# Design review: a minibinder against Type-4 uracil-DNA glycosylase

The target was the Type-4 uracil-DNA glycosylase from Synergistales.

Target sequence: MDAFSLRQRIEVCEKCELCGMRQQPVIGEGLAECRVMLVGEAPGATEDETGRPFVGRSGNLLCQLIEEAGLSREFFFITNMVKCRPPENRKPTKDELDACRPFLEEQIRLLSPLLIVTAGNTPTQWFLNTRKGVTALRGQYYPWDFEGRKIKIRPLFHPSYLLRNRSREKGRPLHQTLCDLREIASFLK

Starting binder sequence: MRRRRRGEYTPEEAEEEALAGLERFLKLTEGFSKEEIERMMFFYIVGRYPDEVAEEFKERFEELMR

Predicted starting complex, target first:
């Protein structure tokens, strides 16, 4: 199975109610230069309109921090837990996450990532099977076994939280996120 | 910038977009092995281009790597 077949299946997918509300699916993009994925929760309004992940205000803030850490968007393959925008940017439901999960799993199989960086509580809690949030979990790598593959998970604050917490002082979320990204930048060197 | 959808490209526009994208892709992948570049090509185009551009990109890439 290859990336073209996966793209076609996502573009026409009707497996959950979100297909009736989206402008277009947001599949993902990036070179994954060091076999690293960045996984967020769901597309927002700008992403739905453009078909590109992490291009709204919050996504742009995270990408700015990525560049400050010496990386680029192309360092990652960037995608979301669900490929379609929930109405009013609500959290995706469990049924929606479950219905879309096979696409994310296929992307993981194709990419064979060494590291998955999770942005926000939804992907973090899903991958780590926990009710703990990013505040408690960030700053560390966690093991994840996927079909016999050993993959590491690194939680980050969701950039929408960073938009409301813009201070760059040490110990504040934005500074902590920049530190986390700098550690990620040296992870595979 | 809004990405064009399937059917919004003339054949000439699809070729132009694919060649520009391929030039950018090759610069971004300088220093990687052929196997790595071939794998990255699929991920680079899967979310960026509609079918007609992606197919043109793949064809031109394969000609170059032949």
């Amino acid at each position: 199975m290859d990336a073209f077949s996966l793209r076609q299946r996502i573009e026409v997918c009707e497996k959950c109610e979100l297909c009736g509300m989206r402008q277009q699916p947001v599949i993902g993009e990036g070179l994954a230069e060091c076999r690293v994925m960045l996984v967020g929760e769901a597309p927002g309004a700008t992403e739905d309109e453009t078909g590109r992940p992490f291009v709204g205000r919050s996504g742009n803030l995270l990408c700015q921090l990525i560049e400050e850490a010496g990386l680029s968007r192309e360092f990652f393959f960037i995608t979301n837990m669900v490929k379609c925008r929930p109405p009013e940017n609500r959290k995706p439901t469990k049924d929606e996450l479950d219905a879309c999960r096979p696409f994310l799993e296929e992307q993981i199989r194709l990419l064979s990532p060494l590291l998955i960086v999770t942005a926000g509580n939804t992907p973090t809690q899903w991958f780590l099977n926990t009710r703990k949030g990013v505040t408690a979990l960030r700053g560390q790598y966690y093991p994840w076994d996927f079909e016999g593959r050993k993959i590491k998970i690194r939680p980050l604050f969701h950039p929408s939280y960073l938009l409301r917490n813009r201070s760059r002082e040490k110990g504040r979320p934005l500074h902590q996120t920049l530190c986390d990204l700098r550690e990620i930048a040296s992870f595979l060197k | 910038m809004r990405r064009r959808r399937r059917g919004e490209y003339t054949p000439e526009e699809a070729e132009e977009e694919a060649l520009a994208g391929l030039e950018r892709f090759l610069k971004l992948t300088e220093g990687f092995s052929k196997e790595e570049i071939e794998r990255m090509m699929f991920f680079y185009i899967v979310g960026r281009y509609p079918d007609e551009v992606a197919e043109e990109f793949k064809e031109r890439f394969e000609e170059l790597m032949r």

All structures and outcomes were computed rather than measured, with each edit judged from a prediction of the complex.

## Design 1

F25->L + F42->L was predicted to bind far more weakly than the starting binder, the first parent sequence. Binder F25, in helix 1, had rested on target L31, while F42, in helix 2, had covered target A3 and F4. Leucine offers less hydrophobic surface, which may have mattered, but the variant could not be placed reliably on the target and neither edit was isolated.

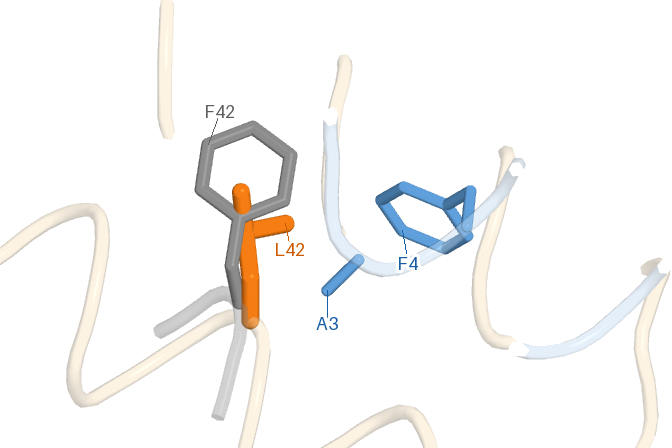
Binder edit F42->L, with the old side chain in gray, the new one in orange and target A3 and F4 in blue. These views use one predicted model apiece and draw its polar contacts as dashes; the text goes by what most predictions agree on, which may be fewer bonds.

## Design 2

E36->Q + F42->E came out behind the parent sequence in the prediction. Binder E36, in helix 2, had lacked a steady partner, whereas the second edit put a charge where a ring had met nonpolar target A3 and F4. No dependable complex emerged to show which edit mattered.

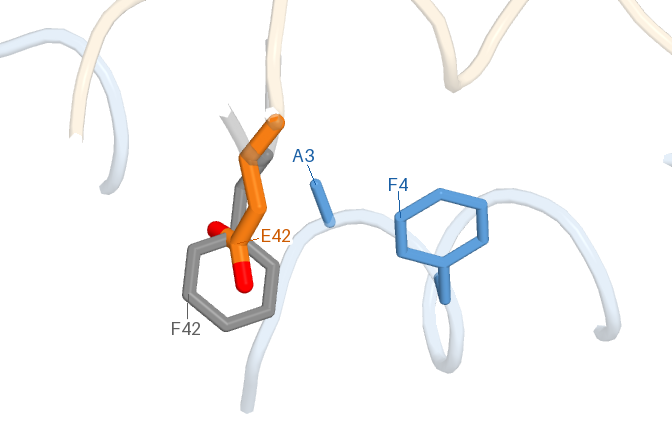
Binder edit F42->E beside target A3 and F4.

## Design 3

E36->Q alone was computed to be unfavorable. Binder E36 had no lasting target contact and the variant's placement was uncertain, so contacts did not explain the loss. The result did mean that F42->E could not simply be blamed for design 2.

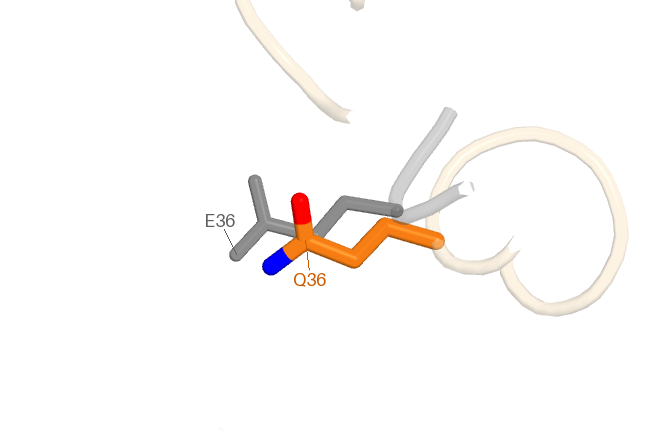
Binder edit E36->Q, with no target residue near enough to draw.

## Design 4

F32->Y + M40->N + D51->S gave a poorer predicted binder. In the parent sequence, loop residue F32 lay against target E33, M40 in helix 2 against target L31, and D51 in helix 3 formed a salt bridge with target R7. Giving up that charge pair or the methionine's packing could have been costly, but the new contacts were unresolved.

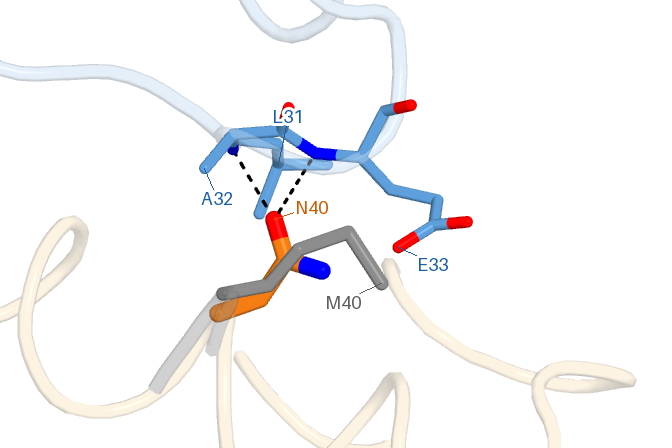
Binder edit M40->N near target L31, A32 and E33.

## Design 5

G47->N + D51->Q was predicted to weaken binding greatly, leaving no reliable binding mode. Binder G47 had skimmed target I27, G28 and G51 from a loop, where a side chain may not have fitted. Neutral glutamine also could not keep binder D51's salt bridge to target R7.

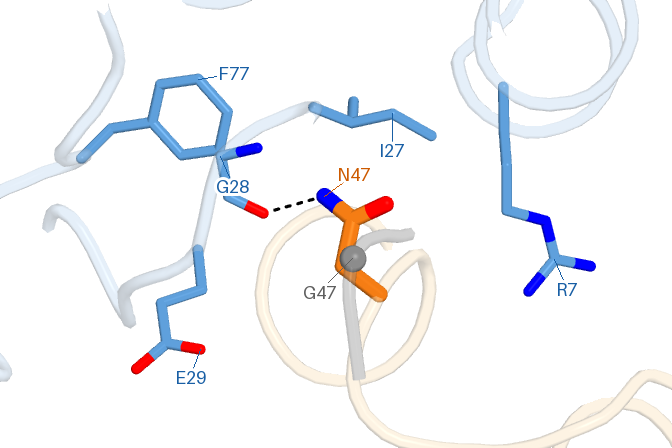
Binder edit G47->N among target R7, I27, G28, E29 and F77.

## Design 6

R6->P + F32->Y + F42->E fell far behind in the prediction. Binder loop residue R6 had no consistent partner, F32 had touched target E33, and F42 had covered target A3 and F4. Proline restricts the backbone and the other edits added polarity, but without a trustworthy complex their effects could not be separated.

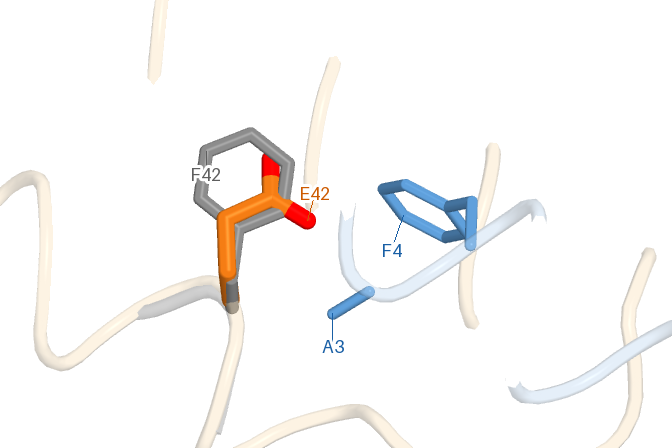
Binder edit F42->E, laid onto the earlier design's pose, beside target A3 and F4.

## Design 7

F32->M + F42->Y + V46->T was computed to be strongly unfavorable. Binder V46, in helix 2, had nestled among target A3, R7, I27 and F77, so threonine may have put a hydroxyl into a sheltered site. The rings facing target E33 and target A3 and F4 changed too, and the variant's position was uncertain.

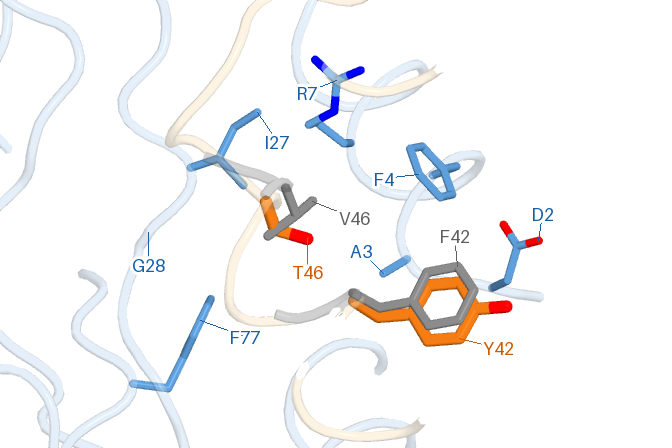
Binder edits V46->T + F42->Y near target A3, F4, R7, I27 and F77.

## Design 8

M40->N by itself was predicted to bind more weakly. Binder M40 had leaned on target L31, and the shorter, polar asparagine yielded no convincing complex. This parent sequence may have depended on that hydrophobic contact to hold its position.

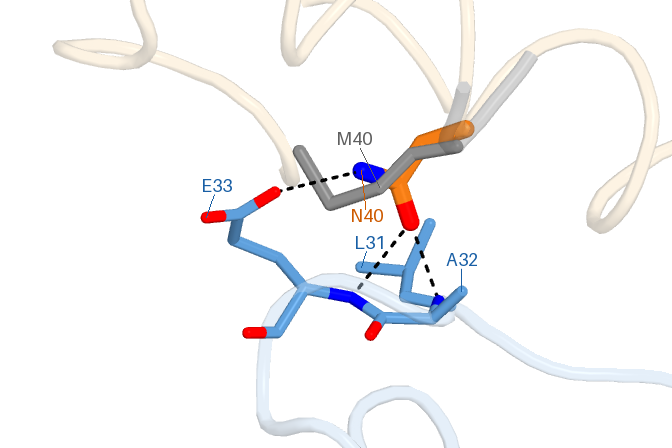
Binder edit M40->N facing target L31, A32 and E33.

## Design 9

R5->D was a poorer predicted binder, so the starting binder remained the parent sequence. Its R5, in the N-terminal loop, had only brushed target Q23, and the variant had no well-defined placement. Added negative charge may have suited this glutamate-rich target surface poorly, though no specific contact accounted for the loss.

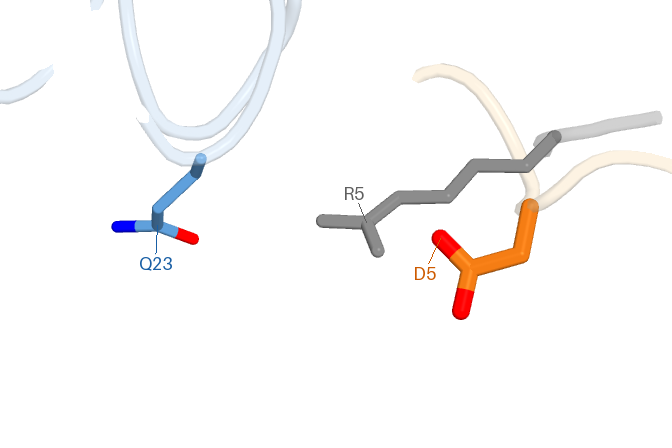
Binder edit R5->D next to target Q23.

## Design 10

I37->K was predicted to strengthen binding and was carried forward. Neither side chain at this helix 2 position held a steady target contact. Elsewhere, binder R5 gained a hydrogen bond to the backbone of target Q23, binder Y44 met target E74, and binder R48 formed a salt bridge with target E29. The benefit seemed indirect, perhaps from a small repositioning or from extra positive charge near an acidic surface.

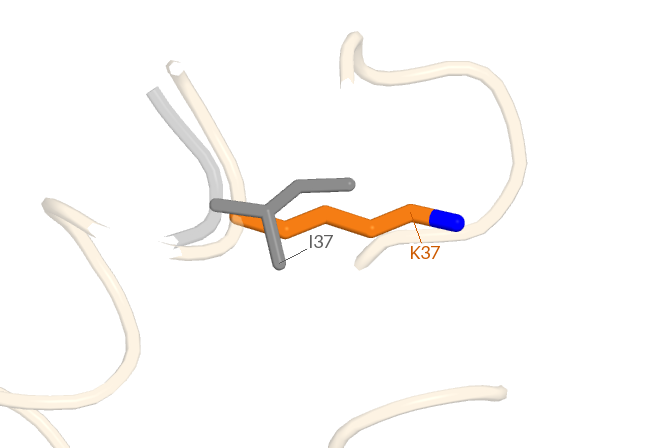
Binder edit I37->K, with no target residue within drawing range.

## Design 11

M40->N + K58->M came out behind the new parent sequence in the prediction. Binder N40 kept methionine's contacts with target L31 and E33, adding hydrogen bonds to target E33 and the backbone of A32 and E33. However, binder M58, in helix 3, lost lysine's packing against target F4, and binder E36 came close to the like charge of target E33. Binder F42 and Y44 also left target A3 and E74, respectively. These costs may have outweighed the new bonds.

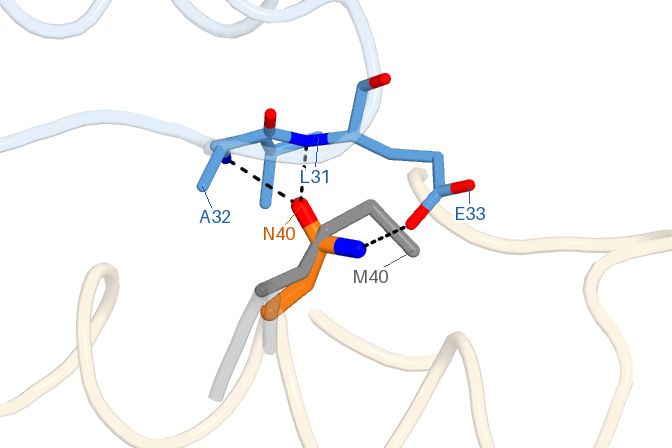
Binder edit M40->N alongside target L31, A32 and E33.

## Design 12

P50->Y was predicted to weaken binding. Binder loop residue P50 had only grazed target R7, while tyrosine made a hydrogen bond to target Q24. Binder T29, Y44 and R48 lost their packing against target L31, E74 and E29, respectively, suggesting that the local gain came at the expense of the wider fit.

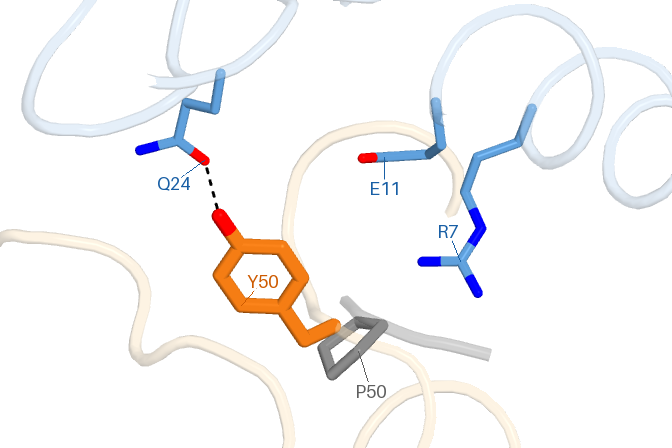
Binder edit P50->Y with target R7, E11 and Q24.

## Design 13

R3->T + F25->Y made a much poorer predicted binder, with no dependable placement. Binder R3 had lain against target R52 despite their like charges, and binder F25 against target L31. A hydroxyl beside that leucine may have been unwelcome, but, as in design 1, F25 was not edited alone.

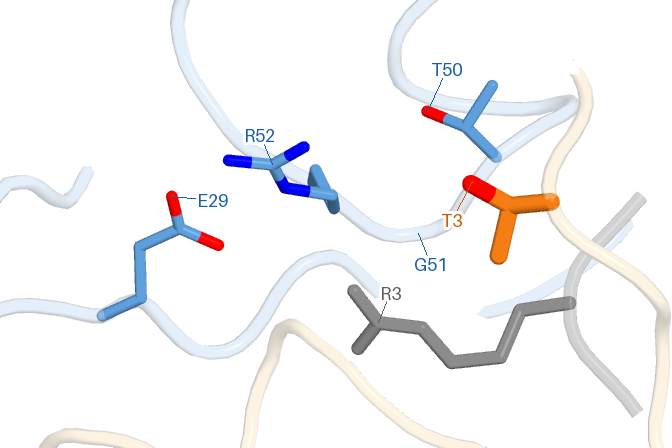
Binder edit R3->T near target E29, T50, G51 and R52.

## Design 14

Y44->F + G47->S + K58->M was predicted to bind far more weakly. In the parent sequence, Y44 in helix 2 touched target L31 and E74, G47 shared a backbone hydrogen bond with target G28, and K58 rested on target F4. The new contacts were uncertain. Like design 5, this hinted that the close backbone approach needed glycine, without isolating it.

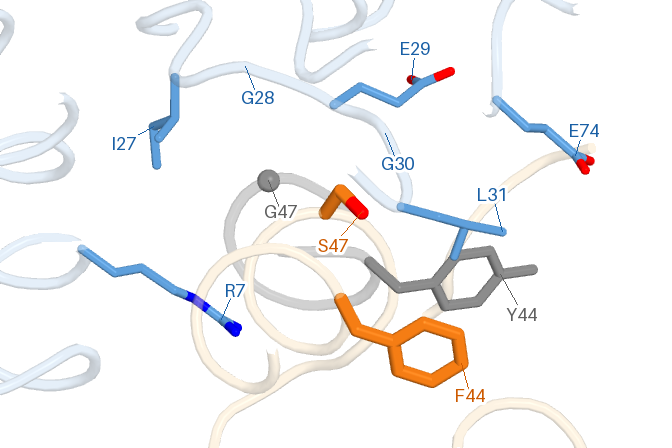
Binder edits G47->S + Y44->F near target G28, G30, L31 and E74.

## Design 15

P50->A + A54->L was computed to be favorable and became the parent sequence. Binder A50 grazed target R7 as proline had, while L54, in helix 3, kept alanine's contact with target F4 and also reached R7. Binder F43 gained a backbone hydrogen bond with target G30, although binder R5 lost its bond to target Q23 and binder V46 left target F77. Fuller packing by leucine was a plausible cause, but removing proline may also have let the loop adjust.

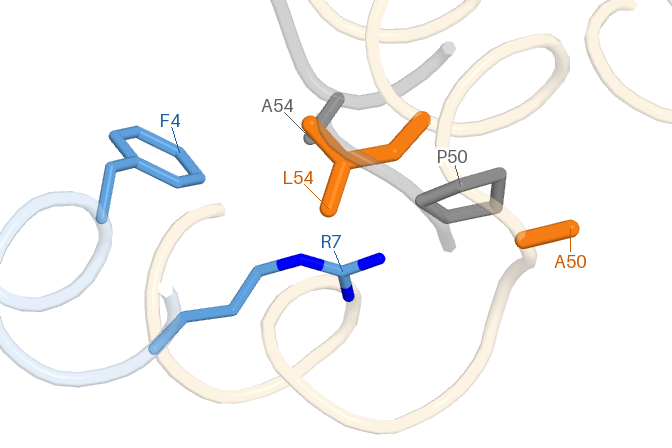
Binder edits A54->L + P50->A beside target F4 and R7.

## Design 16

R5->K + M40->N + F42->E came out ahead in the prediction, and all three edits were kept. Binder K5 brushed target Q23, where arginine had no steady contact, and E42 held target F4 but lost A3. Binder N40 retained target L31 and E33, added packing on A32, and made the hydrogen bonds seen in design 11. Binder L28 and T29 left target L31, while L28 reached target E74 and binder F43 reached target A32. Binder E36 again approached target E33.

M40->N and F42->E had both appeared in poorer predicted binders, so their value probably depended on the surrounding sequence. Unlike design 11, this one had K58 and L54 to hold target F4.

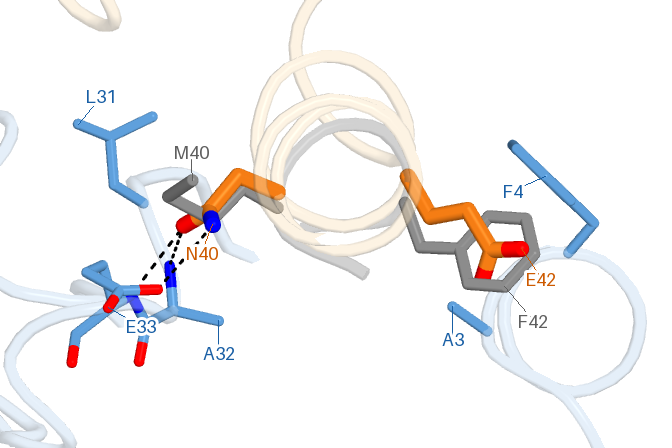
Binder edits M40->N + F42->E with target A3, F4, L31, A32 and E33.

## Design 17

E36->Q + A50->Y was predicted to bind more tightly and was retained. Binder Q36 stayed against target E33, replacing a like-charge pairing with a hydrogen bond. Binder Y50 packed against and hydrogen-bonded to target Q24, where alanine had merely skimmed target R7. Each new residue had been computed to be unfavorable alone in an earlier parent sequence. Glutamine now had a repulsion to relieve and tyrosine added packing, which might explain the reversal, though neither could take sole credit.

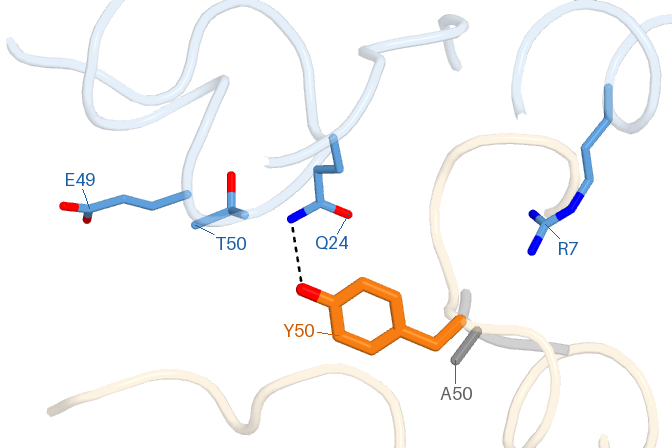
Binder edit A50->Y near target R7, Q24, E49 and T50.

## The final sequence and what the predictions favored

Design 17 was the best overall, a far better predicted binder than the start. It carried R5->K + E36->Q + I37->K + M40->N + F42->E + P50->Y + A54->L.

Final binder sequence: MRRRKRGEYTPEEAEEEALAGLERFLKLTEGFSKEQKERNMEFYIVGRYYDEVLEEFKERFEELMR

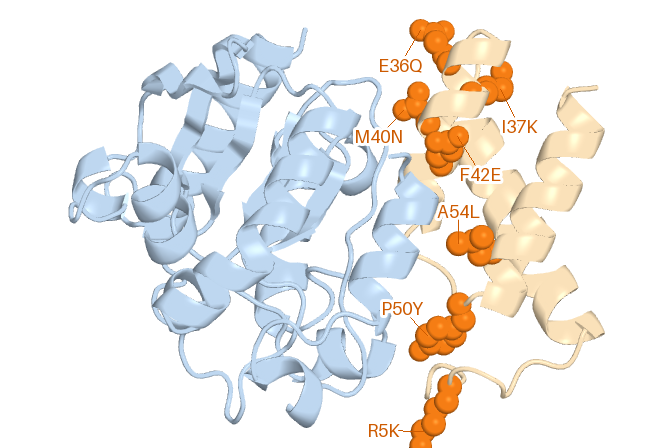
The final complex, with the target pale blue, the binder pale orange and side chains that differ from the start as orange spheres.

The predictions favored nonpolar cover for the target's hydrophobic patches. Binder I45, V46, L54 and the long side chain of K58 surrounded target F4, aromatic F25 and Y44 covered target L31, and binder F43 sat against target F77, L110 and L111. Binder position 42 did not need a ring in the later designs.

Around that packing, they favored matched polar groups: amides at binder 36 and 40 for target E33 and its neighboring backbone, R48 for target E29 and E74, D51 for target R7, and Y50 for target Q24. Lysine at binder 37 helped without a steady contact, and binder F43, Y44 and G47 paired backbone to backbone with the target loop at G28 and G30. Binder Q36, N40 and Y50 were favored only in later combinations and may not transfer singly.

The predictions disfavored aspartate at binder 5 and, on the evidence of combined edits only, a side chain at 47, a polar residue at 46, and replacing binder F25, D51 or K58.